Designing a minibinder against organic hydroperoxide resistance reductase B

Target, bacterial organic hydroperoxide resistance reductase B: MTIQYVDVLYTAVATAENGRDGRVATDDGKLDVIVNPPIELGGTGAGTNPEQLFAAGYSACFQSALGVVARRAKTDVSGSRVTAKVGLGKTESGGFGLTVALDVSIPNLERDAAAALVEQAHEVCPYSNATRGNVEVTLSVV

Starting binder, 63 residues: QIERELLEEIKLKGWSIKLYRMRLGDLIYYKVEIEDPNGNIQFVYLATEKSARRAVRDKVAQI

This is the structural model for those sequences.
Amino acid sequence: MTIQYVDVLYTAVATAENGRDGRVATDDGKLDVIVNPPIELGGTGAGTNPEQLFAAGYSACFQSALGVVARRAKTDVSGSRVTAKVGLGKTESGGFGLTVALDVSIPNLERDAAAALVEQAHEVCPYSNATRGNVEVTLSVV
Amino acid sequence: QIERELLEEIKLKGWSIKLYRMRLGDLIYYKVEIEDPNGNIQFVYLATEKSARRAVRDKVAQI
């Protein structure tokens, strides 16, 4: 397996304190959140969690990738919505892993055109590149 | 440049399920393309052939 070379253009910095029951903040203060386990995993639900942060990032990044491929195809994706559903669970080897489902709505496109564009976005999205060959990702045109 | 090879295609009750082996350089991964009878399309990306064939079997069982 070959790790892809990246010519870095931007680096975001975030620091966590006390893990999943604490705080995560960026060095510029633009993200500053309480972290707490969800009720489903025995927590209070009083904060966010790493899975929500991954889902937020992937949904925004994938929608940005839609814009990139749409400009290349001269296609109108106005009003699109990307919903990311990130699952946390156990792997067969005994560790922990993630699954991802992206529900993509592109109201200005017929379903076949939307599906083609979603597939193209998955080829360029940095989160898609990070998950490829490792994390199960489901893309649905809704 | 992504290369793909069709490994299996199932047509059942108006559904179409296609299993592809995908290659990006040295990276091998799998794509399951699912179309329902109404033409709605879903792509499932998996790391191994075993997990991809399980996803196909699970989808067929739901149909």

The site centers on a target strand, V137 to V141, which pairs with the binder's fourth strand through backbone hydrogen bonds from I41, F43 and Y45. Beside it runs a target helix bearing A115, E119, H122 and E123, and a loop containing R132 to E136 leads into it. Changes always refer to the binder; M1, T2 and residues numbered above 63 belong to the target.

All structures and binding outcomes here are computed, not measured. Each candidate is built on the current lead, the best design so far, and compared with it.

1. With D26L+I41F+R54M, predicted binding deteriorates sharply relative to the starting design. On the pairing strand, F41 keeps its backbone bond and reaches target D112 as well as A115. However, L26 gives up a loop hydrogen bond to target T2, and M54 cannot form the salt bridge that R54 makes from the binder's helix to E92. Losing these polar links may outweigh the added packing, though the bulky ring could also be at fault.

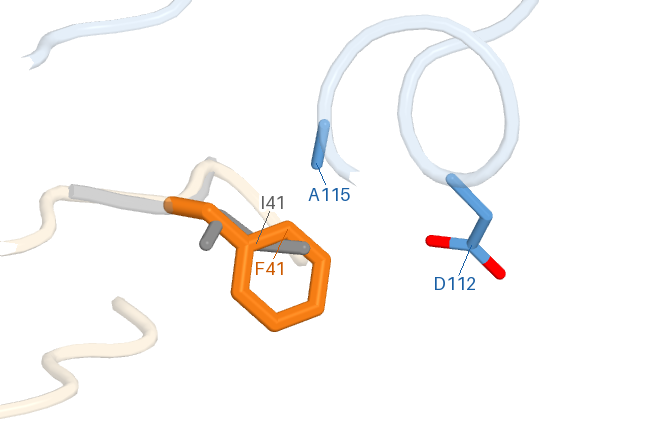
I41F near target D112 and A115, with the old side chain gray, the new one orange and target residues blue. Only one of the repeated predictions is pictured each time, with dashes for its possible hydrogen bonds; the text goes by what most predictions agree on, which may be fewer bonds.

2. The L24R+F43M+Y45F candidate outperforms the current lead in predicted binding. On the second strand, L24 only grazes target R132, whereas the long, polar R24 hydrogen-bonds to N129 and the backbone of E123, despite the nearby positive charge of R132. M43 preserves the packing on A115, E119 and L139, and F45 that on H122 and L139. Binder K31 now also rests against E119. The arginine's bonds are the most visible gain, but its contribution is not isolated. All three changes carry forward.

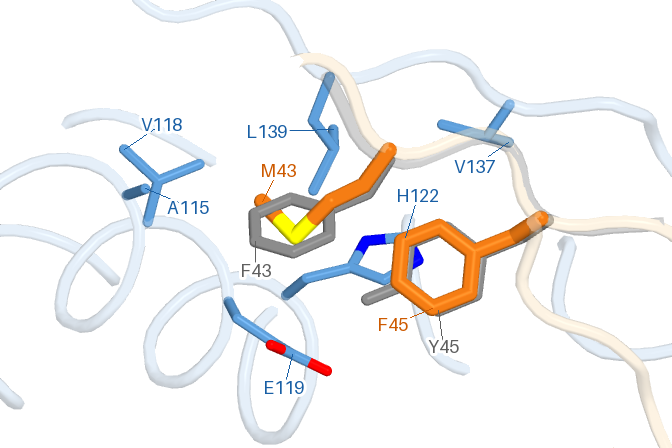
F43M and Y45F with target A115, E119, H122 and L139.

3. Calculations indicate that I2M+F45Y+A47K disfavors complex formation relative to the current lead. Near the binder's N-terminus, M2 adds target E119 to its contact with E123. Y45 and the loop residue K47 keep their predecessors' partners, and R24 gains a salt bridge to E123, while K31 stops packing on E119. The contacts do not clearly explain the decline.

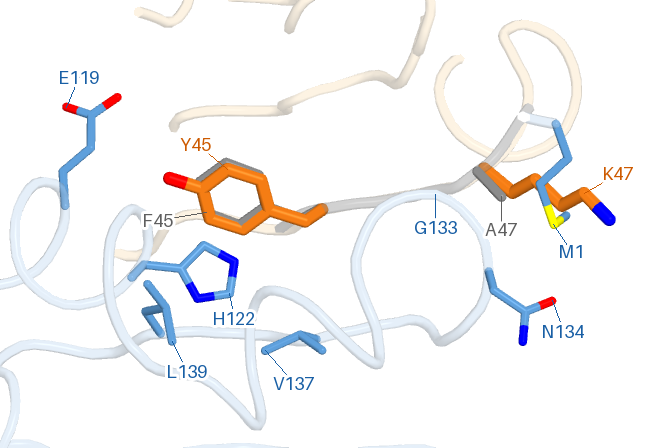
F45Y and A47K with target H122, L139, G133 and N134.

4. For I41V+Q42N+M43R, modelled binding deteriorates greatly. All three lie on the pairing strand. The shorter V41 no longer packs on target D112 and A115, and N42 keeps the hydrogen bond to S140 but loses T138. R43 forms a salt bridge with E119 while leaving A115 and the side chain of L139. A charge pair seems a poor substitute for this much packing.

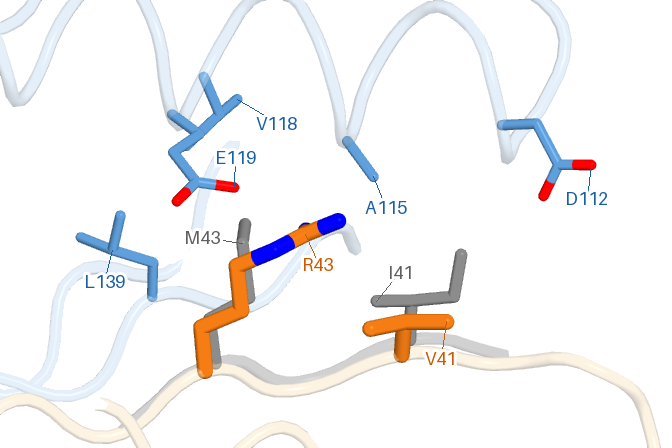
M43R and I41V with target D112, A115, E119 and L139.

5. The E35K+V44I+S51L candidate is predicted to outperform the current lead. I44, one carbon larger than valine and similarly suited to a strand, extends its packing from target E136 to T138. On the third strand, K35 only brushes D112, but puts a positive charge in place of a negative one near that acid. Position 51, in the helix, makes no steady target contact before or after. Packing and charge may both help, and all three changes are kept.

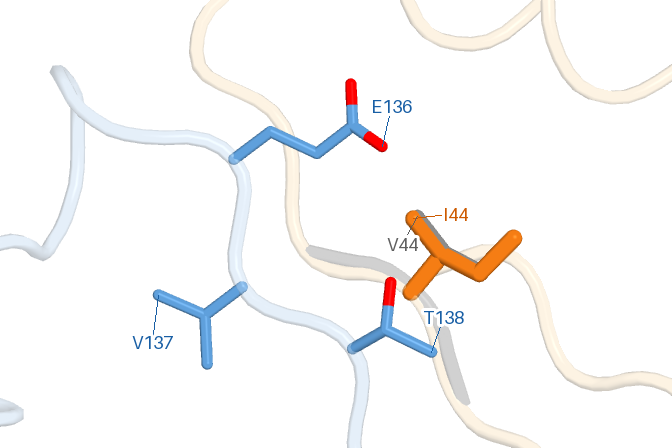
V44I beside target E136, V137 and T138.

6. Calculations indicate that I2V+D26E+Q42K is roughly neutral toward complex formation. V2 still packs on target E123, and position 26 loses only a faint contact with T2. K42 stays against T138 without glutamine's hydrogen bond to S140, while R24 gains a salt bridge to E123. These shifts may be minor or may cancel. The current lead stays.

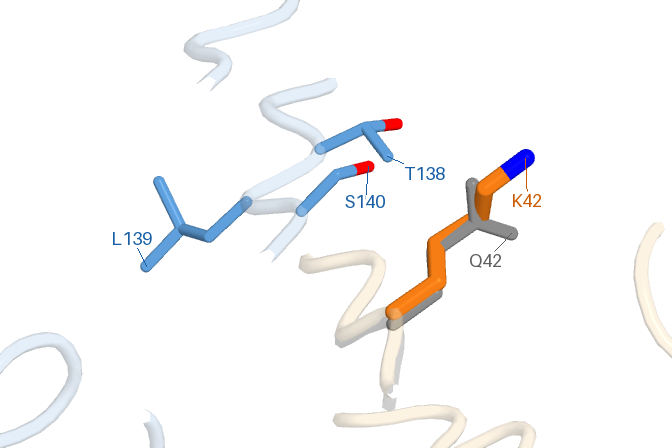
Q42K beside target T138, L139 and S140.

7. With R24D+I44T+F45Y, predicted binding deteriorates. The short, acidic D24 loses arginine's bonds to target E123 and N129. T44 keeps its packing and adds a hydrogen bond to T138, while Y45 has the same partners as phenylalanine and K31 again loses its packing on E119. The loss at position 24 is a plausible cause.

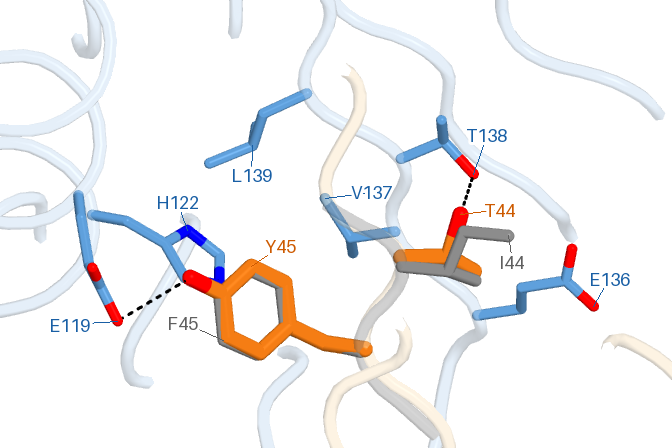
F45Y and I44T with target H122, L139, E136 and T138.

8. In modelled binding, M43L+I44V+F45Y underperforms the current lead. L43 packs on target E119 but no longer on A115 or L139, and V44 withdraws from T138. Y45 keeps its contacts, with K31 once more losing its packing. The strands remain paired, which suggests that backbone bonds need well-fitted side chains to support them.

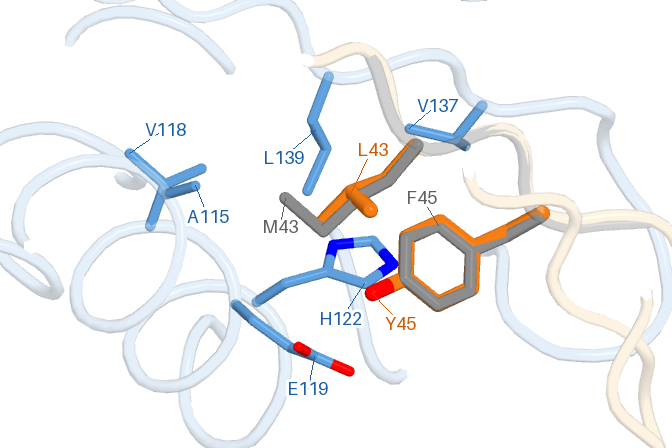
F45Y and M43L with target A115, E119, H122 and L139.

9. Calculations indicate that Y29D+M43K+A47H disfavors complex formation. On the third strand, Y29 lies against target R132, which the small D29 hardly reaches despite its opposite charge. K43, like arginine earlier, trades packing on A115 and L139 for a salt bridge with E119. H47 adds a hydrogen bond to the N134 backbone, and binder R4 and R24 gain salt bridges, but R24's bonds to N129 and the E123 backbone disappear, as does I41's backbone bond to V141. The new charge pairs apparently fail to compensate.

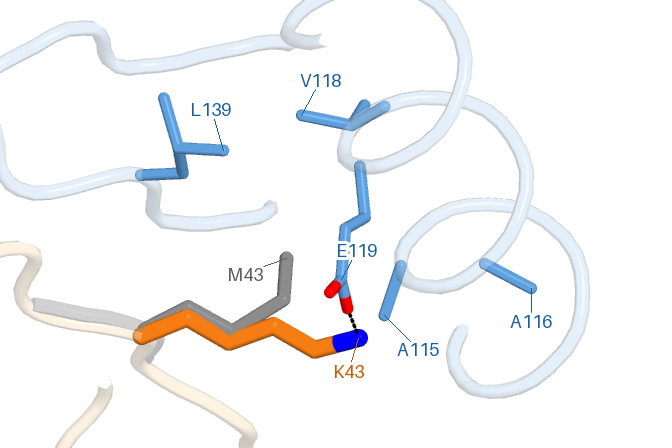
M43K with target A115, E119 and L139.

10. For Y29E+K31E+G39D, predicted binding deteriorates severely. E29 both packs on target R132 and forms a salt bridge with it, and D39, like the glycine it replaces, only skims R111. On the third strand, E31 turns a salt bridge with E119 into a close approach between two acids. That repulsion is the likeliest culprit, although R24's bond to the E123 backbone and A47's packing on N134 also go.

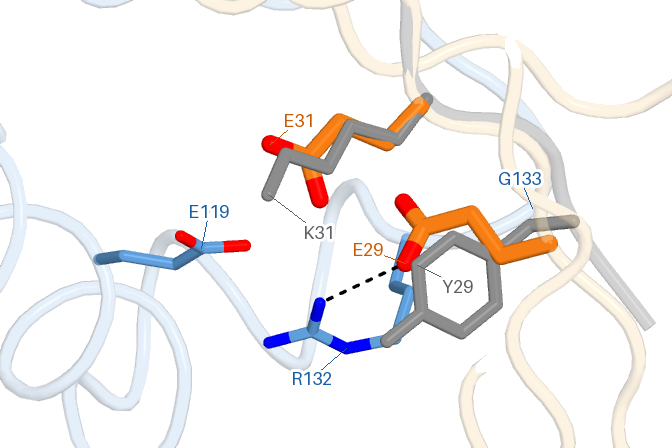
Y29E and K31E with target R132 and E119.

11. The K35E+M43I+I44V candidate is expected to bind less well than the current lead. E35 places a negative charge close to target D112. I43 retains E119 but loses packing on A115 and L139, perhaps because a branched side chain cannot follow methionine's path. V44 reaches both E136 and T138 this time, so charge at 35 and fit at 43 look the more likely problems.

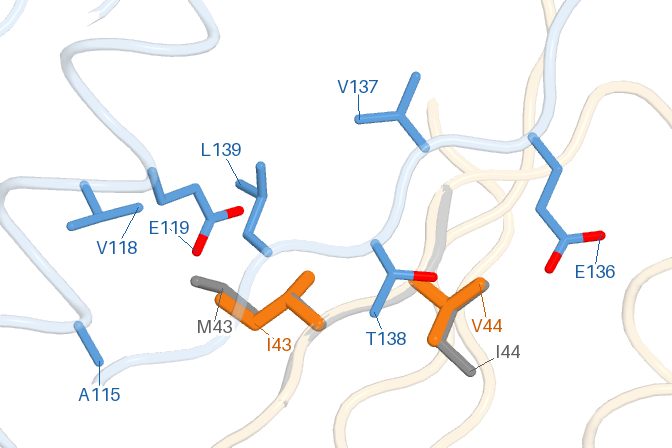
M43I and I44V with target A115, E119, L139, E136 and T138.

12. Calculations indicate that R24Y+M43L+F45L strongly disfavors complex formation. Y24 lies against target R132 but makes neither of arginine's hydrogen bonds. L43 keeps E119 and L139 yet misses A115, and L45 touches H122 without the ring's reach to L139. Thinner packing between the target's helix and strand probably compounds the loss at 24.

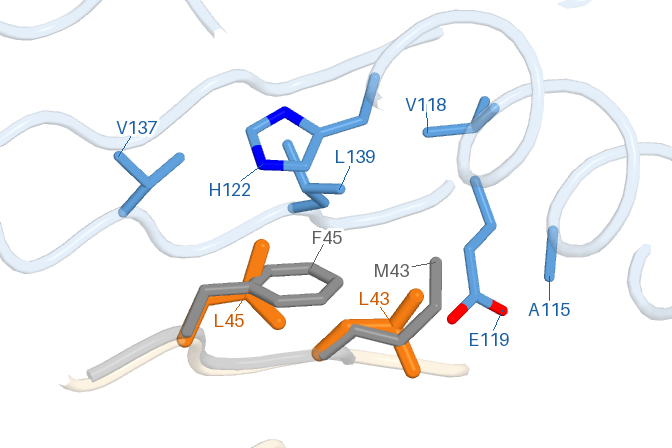
M43L and F45L with target A115, E119, H122 and L139.

13. With Y29I+F45Y+L46N, modelled binding deteriorates. I29 still packs on target R132. Y45 adds a hydrogen bond to E119, and N46, at the end of the pairing strand, adds one to E136. Elsewhere, K31 loses packing on E119, A47 leaves N134, and R24 swaps its bond to the E123 backbone for a salt bridge. Polar groups must shed water to bond at an interface, so the new bonds may yield little net gain.

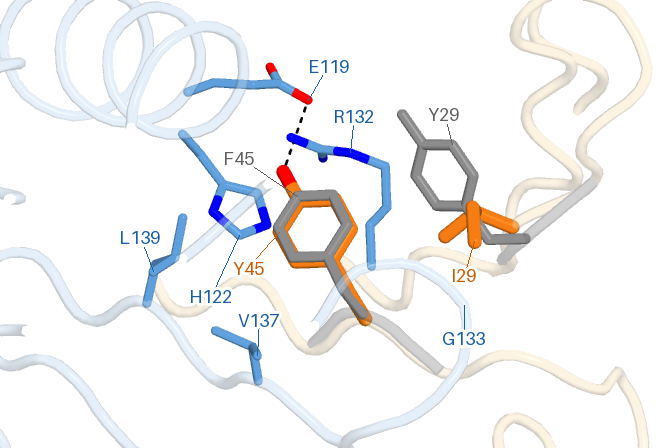
F45Y and Y29I with target E119, H122, L139 and R132.

14. The D26E+E33F+K50R candidate outperforms the current lead in predicted binding. On the third strand, F33 makes no steady target contact, but it removes an acid that sits close to target E119. In the helix, R50 forms a salt bridge with E92 where K50 had no steady partner, though R54 relinquishes its own. Position 26 only brushes T2 either way. Relief of repulsion is an attractive but unproven explanation. All three changes carry forward.

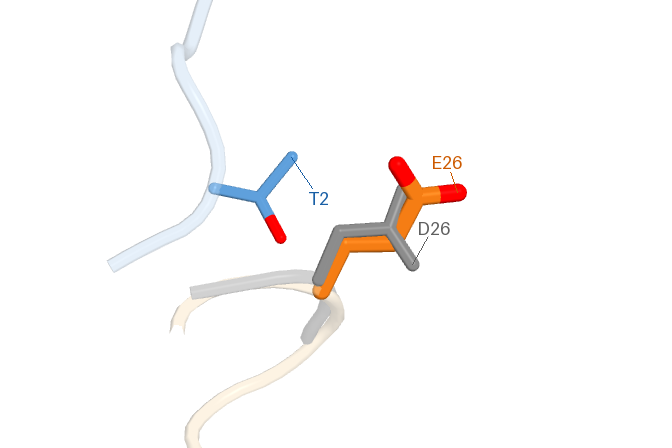
D26E beside target T2.

15. Calculations indicate that R4F+R24E+K35Q disfavors complex formation. Position 4, on the first strand, has no steady target contact with either residue. E24 loses the bonds to target E123 and N129 and scarcely meets R132. In the current lead K35 forms a salt bridge with D112, which neutral Q35 cannot. Both losses suggest that this acidic target helix suits basic partners.

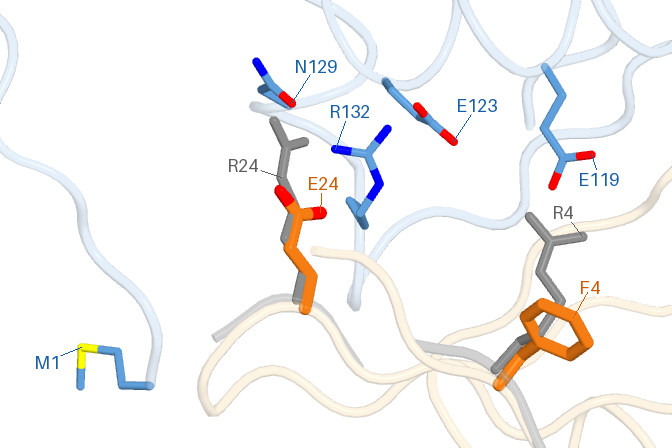
R24E and R4F with target E119, E123, N129 and R132.

16. For N38W+F45Y+A47S, predicted binding deteriorates. In the loop before the pairing strand, W38 loses the backbone hydrogen bond that N38 makes to target R111. S47 keeps G133 but not N134, and both Y45 and K31 lose packing on E119. K31 loses this contact whenever tyrosine returns to 45, hinting that the hydroxyl disturbs the local fit, although F45Y is never tested alone.

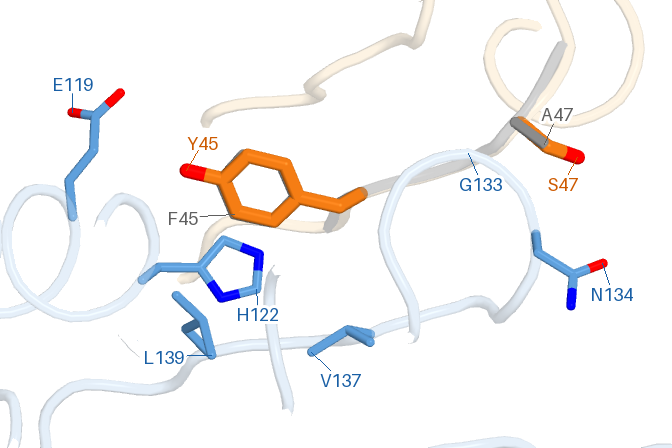
F45Y and A47S with target E119, H122, G133 and N134.

17. The R24N+M43L+I44H candidate underperforms the current lead in modelled binding. N24 can donate hydrogen bonds but finds no steady partner, probably because it is too short. L43 again misses target A115, and H44 gains a hydrogen bond to T138 while losing E136. The lost reach at these positions plausibly outweighs the new bond.

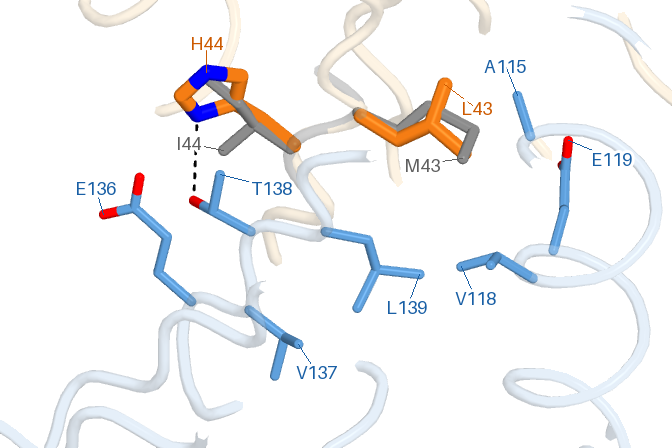
M43L and I44H with target A115, E119, E136 and T138.

The best design overall is candidate 14, which carries L24R+D26E+E33F+E35K+F43M+V44I+Y45F+K50R+S51L. Its modelled interface is confident, and it is predicted to bind far better than the starting design.

Final binder: QIERELLEEIKLKGWSIKLYRMRRGELIYYKVFIKDPNGNIQMIFLATERLARRAVRDKVAQI

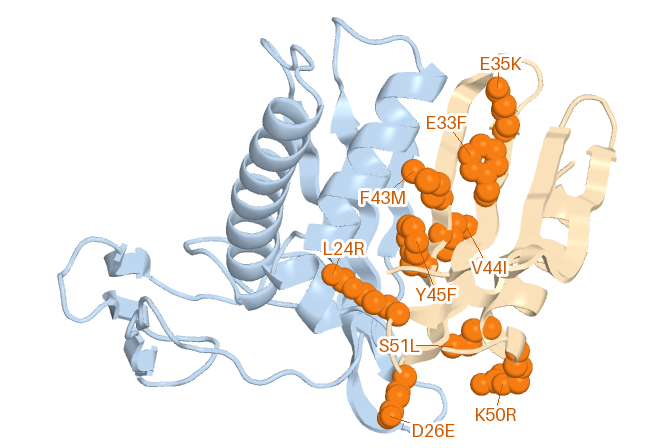
The whole final complex, with the target pale blue, the binder pale orange and side chains that differ from the start shown as orange spheres.

What does this target want? Since the changes come in groups, preferences at single positions are inferences. The predictions favor a binder strand paired with target V137 to V141 and carrying well-fitted nonpolar side chains: I41 against D112 and A115, M43 spanning A115, E119 and L139, I44 across E136 and T138, and F45 against H122 and L139. Around that core they favor long, basic side chains: R24 reaching N129 and the E123 backbone, K31 at E119, K35 at D112 and an arginine at E92. Binder Y29 on R132, N38 at R111 and A47 against G133 and N134 complete the edges.

The predictions disfavor acids at binder positions 24, 31 and 35, and possibly 33. They also argue against shorter side chains at 24 and 41, leucine, isoleucine or a positive charge at 43, and tyrosine or leucine at 45. Above all, they discourage buying an extra hydrogen bond or salt bridge at the cost of packing along the paired strand.